Engineer: The target is a mitochondrial import inner membrane translocase subunit from Cryptosporidium, with this sequence: MTKLEKEEDSTIKEVQTILKTAVTQIMNNEVRKVCFEQCFQSKKSHSPLNRFDHQCLSRCMDKMFHAHSIVEQATIEKVKDLGSSENVQNI

The starting minibinder has 91 residues: MSDRLAELVEEFRSLASKLKEALSADREEIVEEVREELAEDEEEEGGDEDDERDEPIARAYVDGYFQMFAILIEILEALRSLFRAFRRRRR

A model of the two together, with the target as the first chain:
């Protein structure tokens, strides 16, 4: 491989890493936003989280990861429908 | 060789646009499917009336997932523009 081909392969890997990080951060931000609204919507700011708050957040996070799985499956099915004559790879 | 990134961006844009349209046509069906799965988990945990909170959670996650495609495309285009400007020419 030439130096230019090696640099382009490295650039593509860096872009893939940036995209994976962005997906993770987008998902984490959505979880934080929804779950804090869900568990604290009518509460004013309190310094300590009690055990009930921890349980509410944990349940909400489990729901959000489950929702992600469902949407991901729906997306995969649409990829198959759109690319039945074309092979399309998706993350 | 330097066009590999440009090809990836164009393929991702086309796929993301088609997926966004196809998923948007089924948006309410997907939201309902997520809501139903979340409601099943709540029955095991003994929650009642939490079903009304599942719809906002499902809708927020589906909308965030669609927004993720747009954000990823913008990141790819910004990176492509930076690499092109850095490597070859000014504009």
């Amino acid at each position: 491989m030439t130096k230019l081909e090696k640099e382009e392969d490295s650039t593509i890997k860096e872009v893939q890493t940036i995209l994976k990080t962005a997906v993770t951060q987008i998902m984490n931000n959505e979880v934080r936003k929804v779950c804090f609204e869900q568990c604290f919507q009518s509460k004013k700011s309190h310094s300590p989280l009690n055990r009930f708050d921890h349980q509410c957040l944990s349940r909400c996070m489990d729901k959000m990861f489950h929702a992600h799985s469902i949407v991901e499956q729906a997306t995969i099915e649409k990829v198959k429908d759109l690319g039945s004559s074309e092979n399309v790879q998706n993350i | 060789m330097s066009d590999r990134l440009a090809e990836l961006v164009e393929e991702f844009r086309s796929l993301a646009s088609k997926l966004k349209e196809a998923l948007s046509a089924d948006r309410e069906e997907i939201v309902e499917e997520v809501r139903e799965e979340l409601a099943e988990d709540e029955e095991e945990e003994g929650g009642d009336e939490d079903d009304e909170r599942d719809e906002p959670i499902a809708r927020a996650y589906v909308d965030g997932y669609f927004q993720m495609f747009a954000i990823l495309i913008e990141i790819l285009e910004a990176l492509r523009s930076l690499f092109r400007a850095f490597r070859r020419r000014r504009r």

How does it sit?

Analyst: The structures and binding outcomes here are all computational estimates, and none has been measured. The binder lays two helices along a largely helical target. In the first, L19 and L23 rest against target T75 and K78, and V34 meets target A67 and I70. In the second, Y61, Y65 and M68 cover a mostly hydrophobic patch that includes target V23, M27 and V71. Binder E42, D50 and D54 form salt bridges with target R59 or K63.

Engineer: With that as the parent, what does L23R+L72M do?

Analyst: It is expected to hurt. In the parent, L23 touches target A74, T75 and K78, and L72 touches target L19 and V23. The variant cannot be placed reliably, so its contacts are unknown and neither edit can be blamed alone.

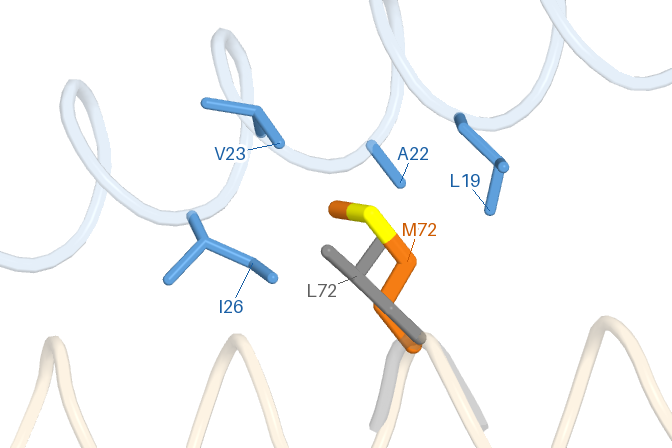
L72M is shown with the variant overlaid on the parent's pose, the old side chain gray, the new one orange, and target L19, A22, V23 and I26 blue. Dashes in these pictures mark polar contacts in a single prediction; the text counts only contacts that most of the models share.

Engineer: What about D54N, in the second helix?

Analyst: No real change is expected. The salt bridge to target K63 becomes a hydrogen bond, and binder E42 picks up a salt bridge to target R59. A neutral polar group seems adequate here, and the parent stays.

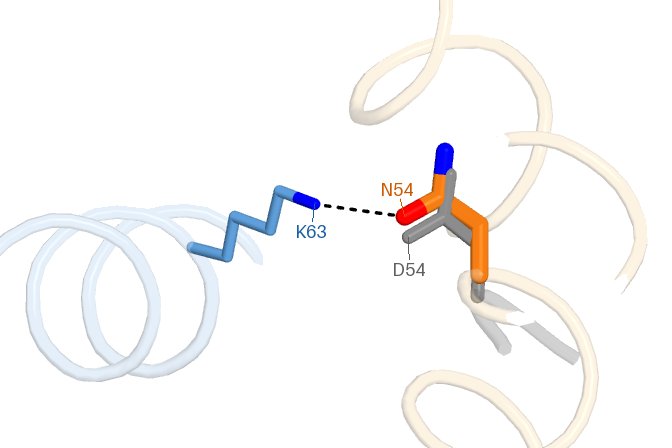
D54N is shown beside target K63.

Engineer: And E42A, in the first helix?

Analyst: It should make little difference. Alanine gives up the packing and salt bridge with target K63 and only grazes target R59. Binder D54 also pairs with that lysine, which may make E42 dispensable.

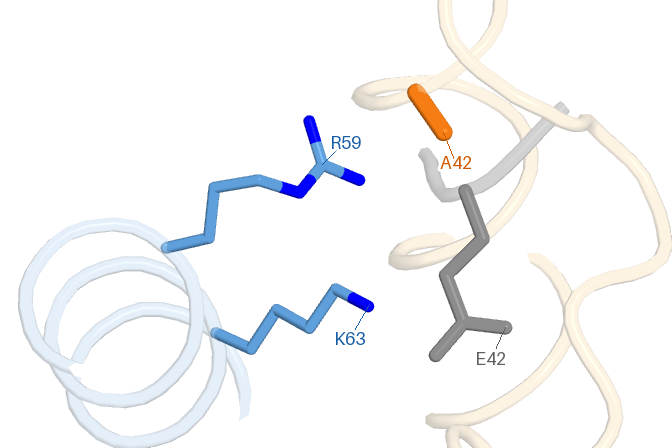
E42A appears with target R59 and K63.

Engineer: How does G64I fare?

Analyst: It is expected to help greatly, and it becomes the parent. The glycine, midway along the second helix, hardly reaches target I26 and E30, whereas isoleucine nestles against target M27, E30 and V31. It probably fills an empty space with hydrophobic surface, and replacing glycine may also steady the helix. Elsewhere, some contacts form and others lapse, including that of binder L72 with target V23.

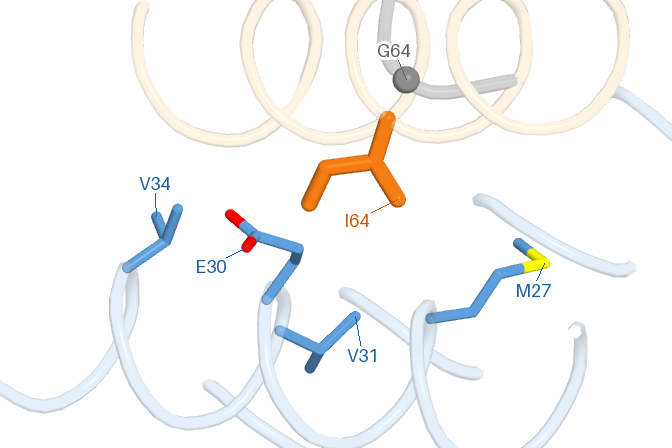
G64I is shown among target M27, E30, V31 and V34.

Engineer: What comes of Q67S+L72Q?

Analyst: The pair is expected to help, and both edits carry forward. Binder Q67 only skims target E30, and serine has no lasting contact. L72 has no stable partner in this parent, while glutamine lies against target L19 and V23, as a polar side chain can through its methylene groups. Binder R4 also gains a salt bridge to target D9. Neither edit is tested alone, so the credit cannot be divided.

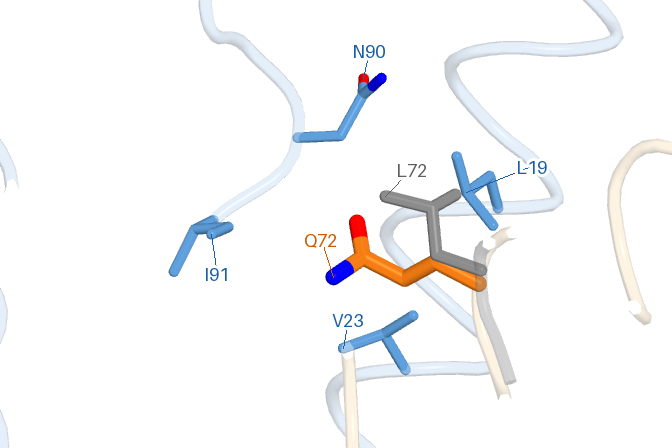
L72Q is shown with target L19, V23, N90 and I91.

Engineer: What does R4E do, near the binder's N-terminus?

Analyst: This edit is expected to hurt and is dropped. Arginine forms salt bridges with target E8 and D9, while glutamate holds no steady contact. That acidic patch probably repels the added negative charge.

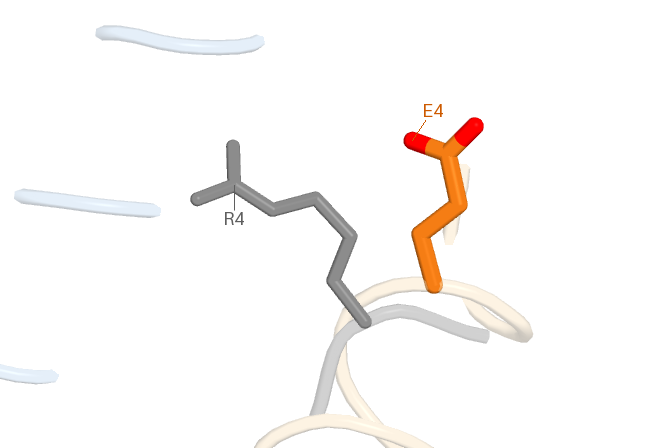
R4E is shown with the parent overlaid on the variant's pose.

Engineer: And L8Y, one turn along?

Analyst: Tyrosine is expected to help, so this variant is the new parent. It keeps leucine's contact with target I12 and also reaches target Q16, packing against it and forming a hydrogen bond. A ring tipped with a hydroxyl seems to suit this partly hydrophobic, partly polar spot. Binder F12 also comes to rest on target L19.

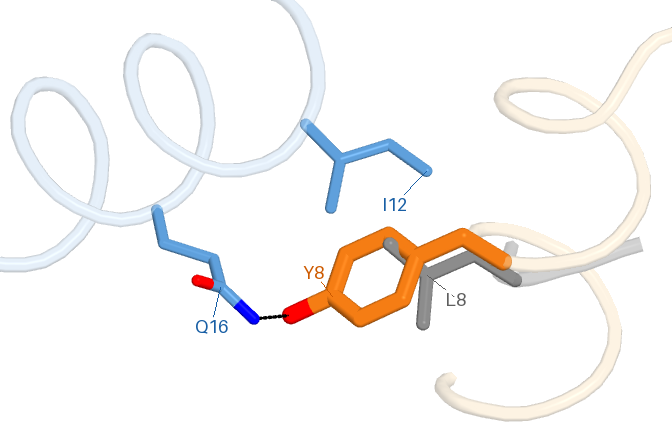
L8Y appears beside target I12 and Q16.

Engineer: What happens with V34W?

Analyst: It is expected to hurt badly, and the parent stands. Valine sits on target A67 and I70. Tryptophan touches those plus target K63 and H66, and hydrogen-bonds to the K63 backbone. However, binder D41 loses its hydrogen bond to target H66, and binder D50 loses its salt bridge to target R59 and a backbone hydrogen bond with K63. The bulky ring may displace the neighboring polar network, so extra contacts at one position can carry a net cost.

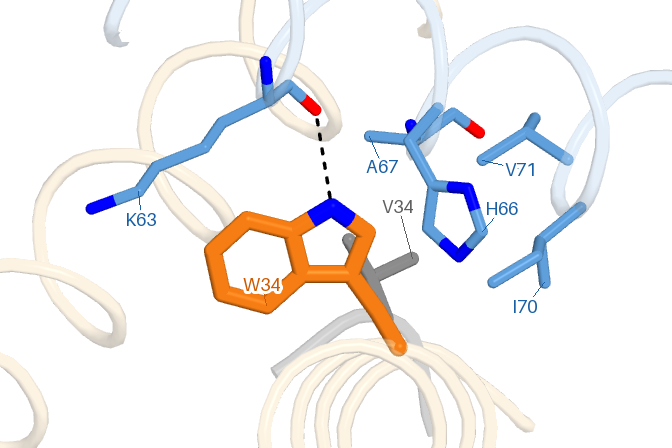
V34W is shown with target K63, H66, A67, I70 and V71.

Engineer: How about V34T+D54N?

Analyst: The prediction is about level with the parent, which stays. Threonine, close to valine in shape, keeps target A67 and I70, and asparagine again trades the salt bridge to target K63 for a hydrogen bond.

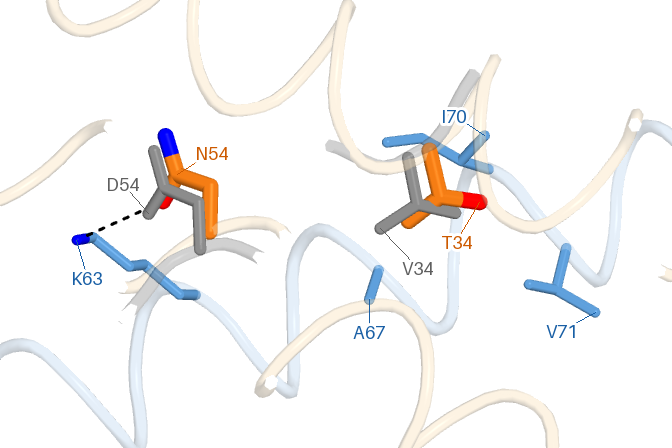
V34T+D54N is shown against target K63, A67, I70 and V71.

Engineer: And V34T+I71T?

Analyst: That is expected neither to help nor to hurt, and it is not kept. Binder T34 holds the same partners as valine, and position 71 only brushes target I26 with either side chain, so there seems little to lose.

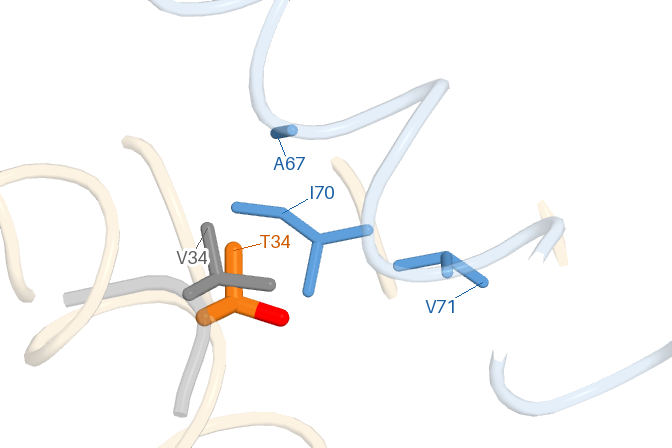
V34T appears with target A67, I70 and V71.

Engineer: What about L5P+I71T?

Analyst: This variant is expected to hurt severely. Binder L5 leans on target V15, but proline has no steady contact, and neither does T71. Nearby, binder R4 loses target E8 and D9, and binder Y8 loses target I12. Since I71T is tolerated alongside V34T, proline is the likelier cause: it lacks a backbone NH and may distort the start of the first helix.

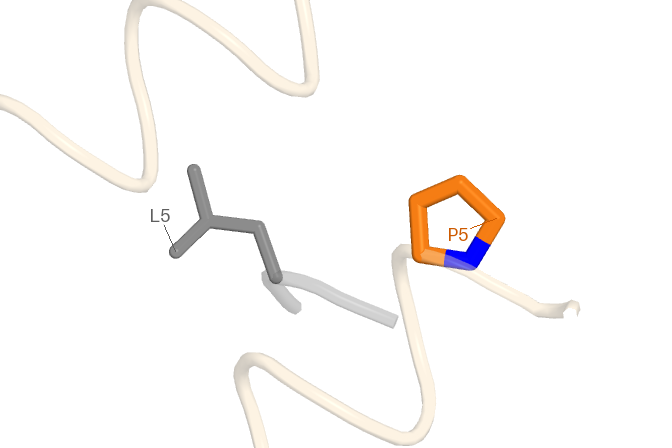
L5P is shown with the parent superimposed on the variant's pose.

Engineer: Where does Y65Q+L79I land?

Analyst: It too is expected to hurt a great deal. Binder Y65 lies against target M27, V71 and E72 and hydrogen-bonds to target E72 and T75, while glutamine retains only V71. At binder position 79, isoleucine touches target V15 and I18 just as leucine does. That points to the lost tyrosine, though no variant separates the edits.

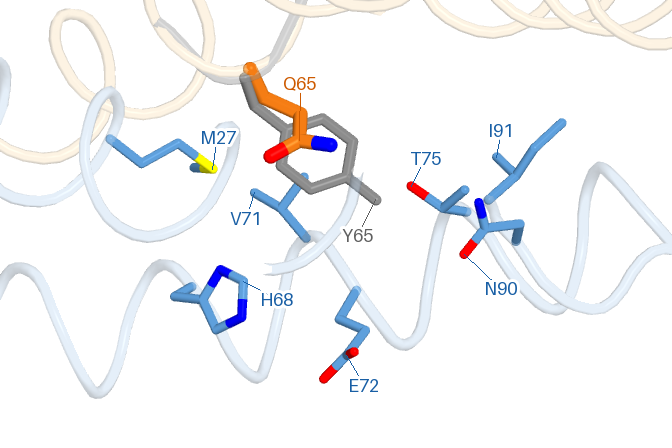
Y65Q is shown among target residues including M27, H68, V71, E72 and T75.

Engineer: What does D54N do alone on the current parent?

Analyst: Again no appreciable change is expected, and aspartate stays. A hydrogen bond replaces the salt bridge to target K63. Binder D50 also loses its bonds to that lysine, while binder F12 and L15 reach target I91, perhaps compensating.

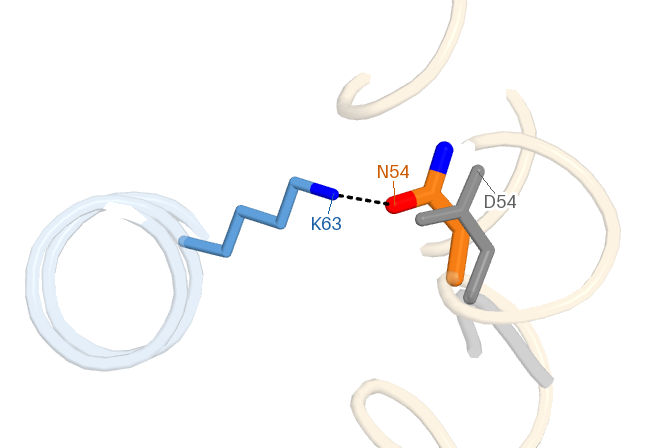
D54N appears next to target K63.

Engineer: And E7A+R53I?

Analyst: Predicted binding is about the same, so neither is kept. Binder position 7 has no steady partner before or after. R53 only skirts target Q38, C39 and C56, and isoleucine just grazes Q38, so both positions look peripheral.

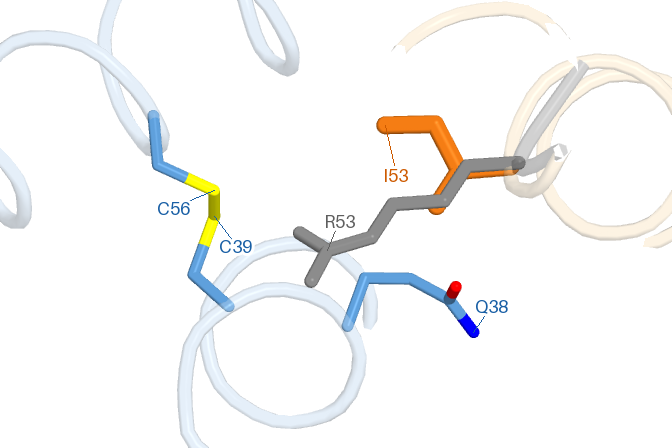
R53I is shown near target Q38, C39 and C56.

Engineer: How does M1G+E33R compare?

Analyst: It is expected to be neutral, leaving the parent in place. Neither methionine nor glycine engages the target steadily. Arginine keeps glutamate's contact with target I70 and adds a salt bridge to target E77. The contacts don't explain why that brings no gain.

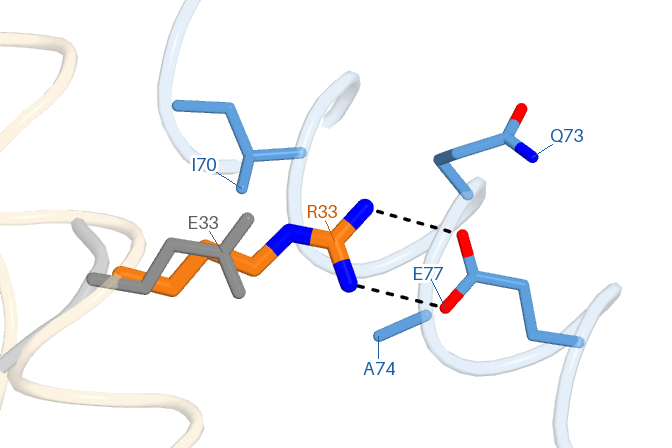
E33R is shown with target I70, Q73, A74 and E77.

Engineer: What about Y8W+E45A?

Analyst: Little change is expected, and the variant is not adopted. Tryptophan still covers target I12 and Q16 but lacks tyrosine's hydrogen bond, and alanine drops a salt bridge to target R59. Aromatic reach toward target Q16 may therefore matter more than the hydrogen bond, although the paired edit leaves that uncertain.

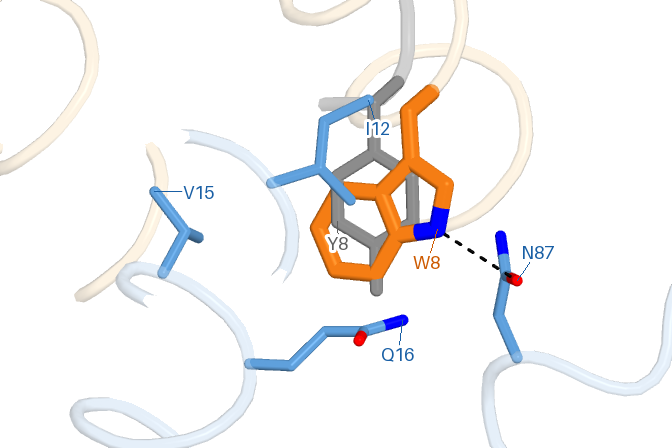
Y8W appears with target I12, V15, Q16 and N87.

Engineer: Which design comes out best overall?

Analyst: The one carrying L8Y+G64I+Q67S+L72Q, which is predicted to bind far better than the start and has a confidently modelled interface. Its sequence is: MSDRLAEYVEEFRSLASKLKEALSADREEIVEEVREELAEDEEEEGGDEDDERDEPIARAYVDIYFSMFAIQIEILEALRSLFRAFRRRRR

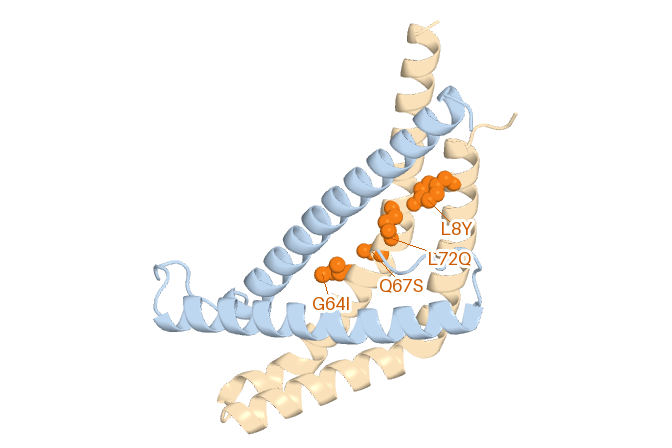
The whole final complex is shown with the target pale blue, the binder pale orange, and side chains that differ from the start as orange spheres.

Engineer: So what does this target want from a binder?

Analyst: The predictions favor a well-filled hydrophobic center, with binder I64 against target M27 and V31, flanked by binder Y61, Y65 and M68. They also favor an aromatic at binder position 8 reaching target Q16, a positive charge at position 4 facing target E8 and D9, and binder S67 and Q72 taken together. Binder position 34 suits a small branched side chain such as valine or threonine. Individual salt bridges to target R59 and K63 appear expendable. The things to avoid are great bulk at binder position 34, an acid at 4 and, with less certainty about the cause, proline at 5 or loss of the tyrosine at 65.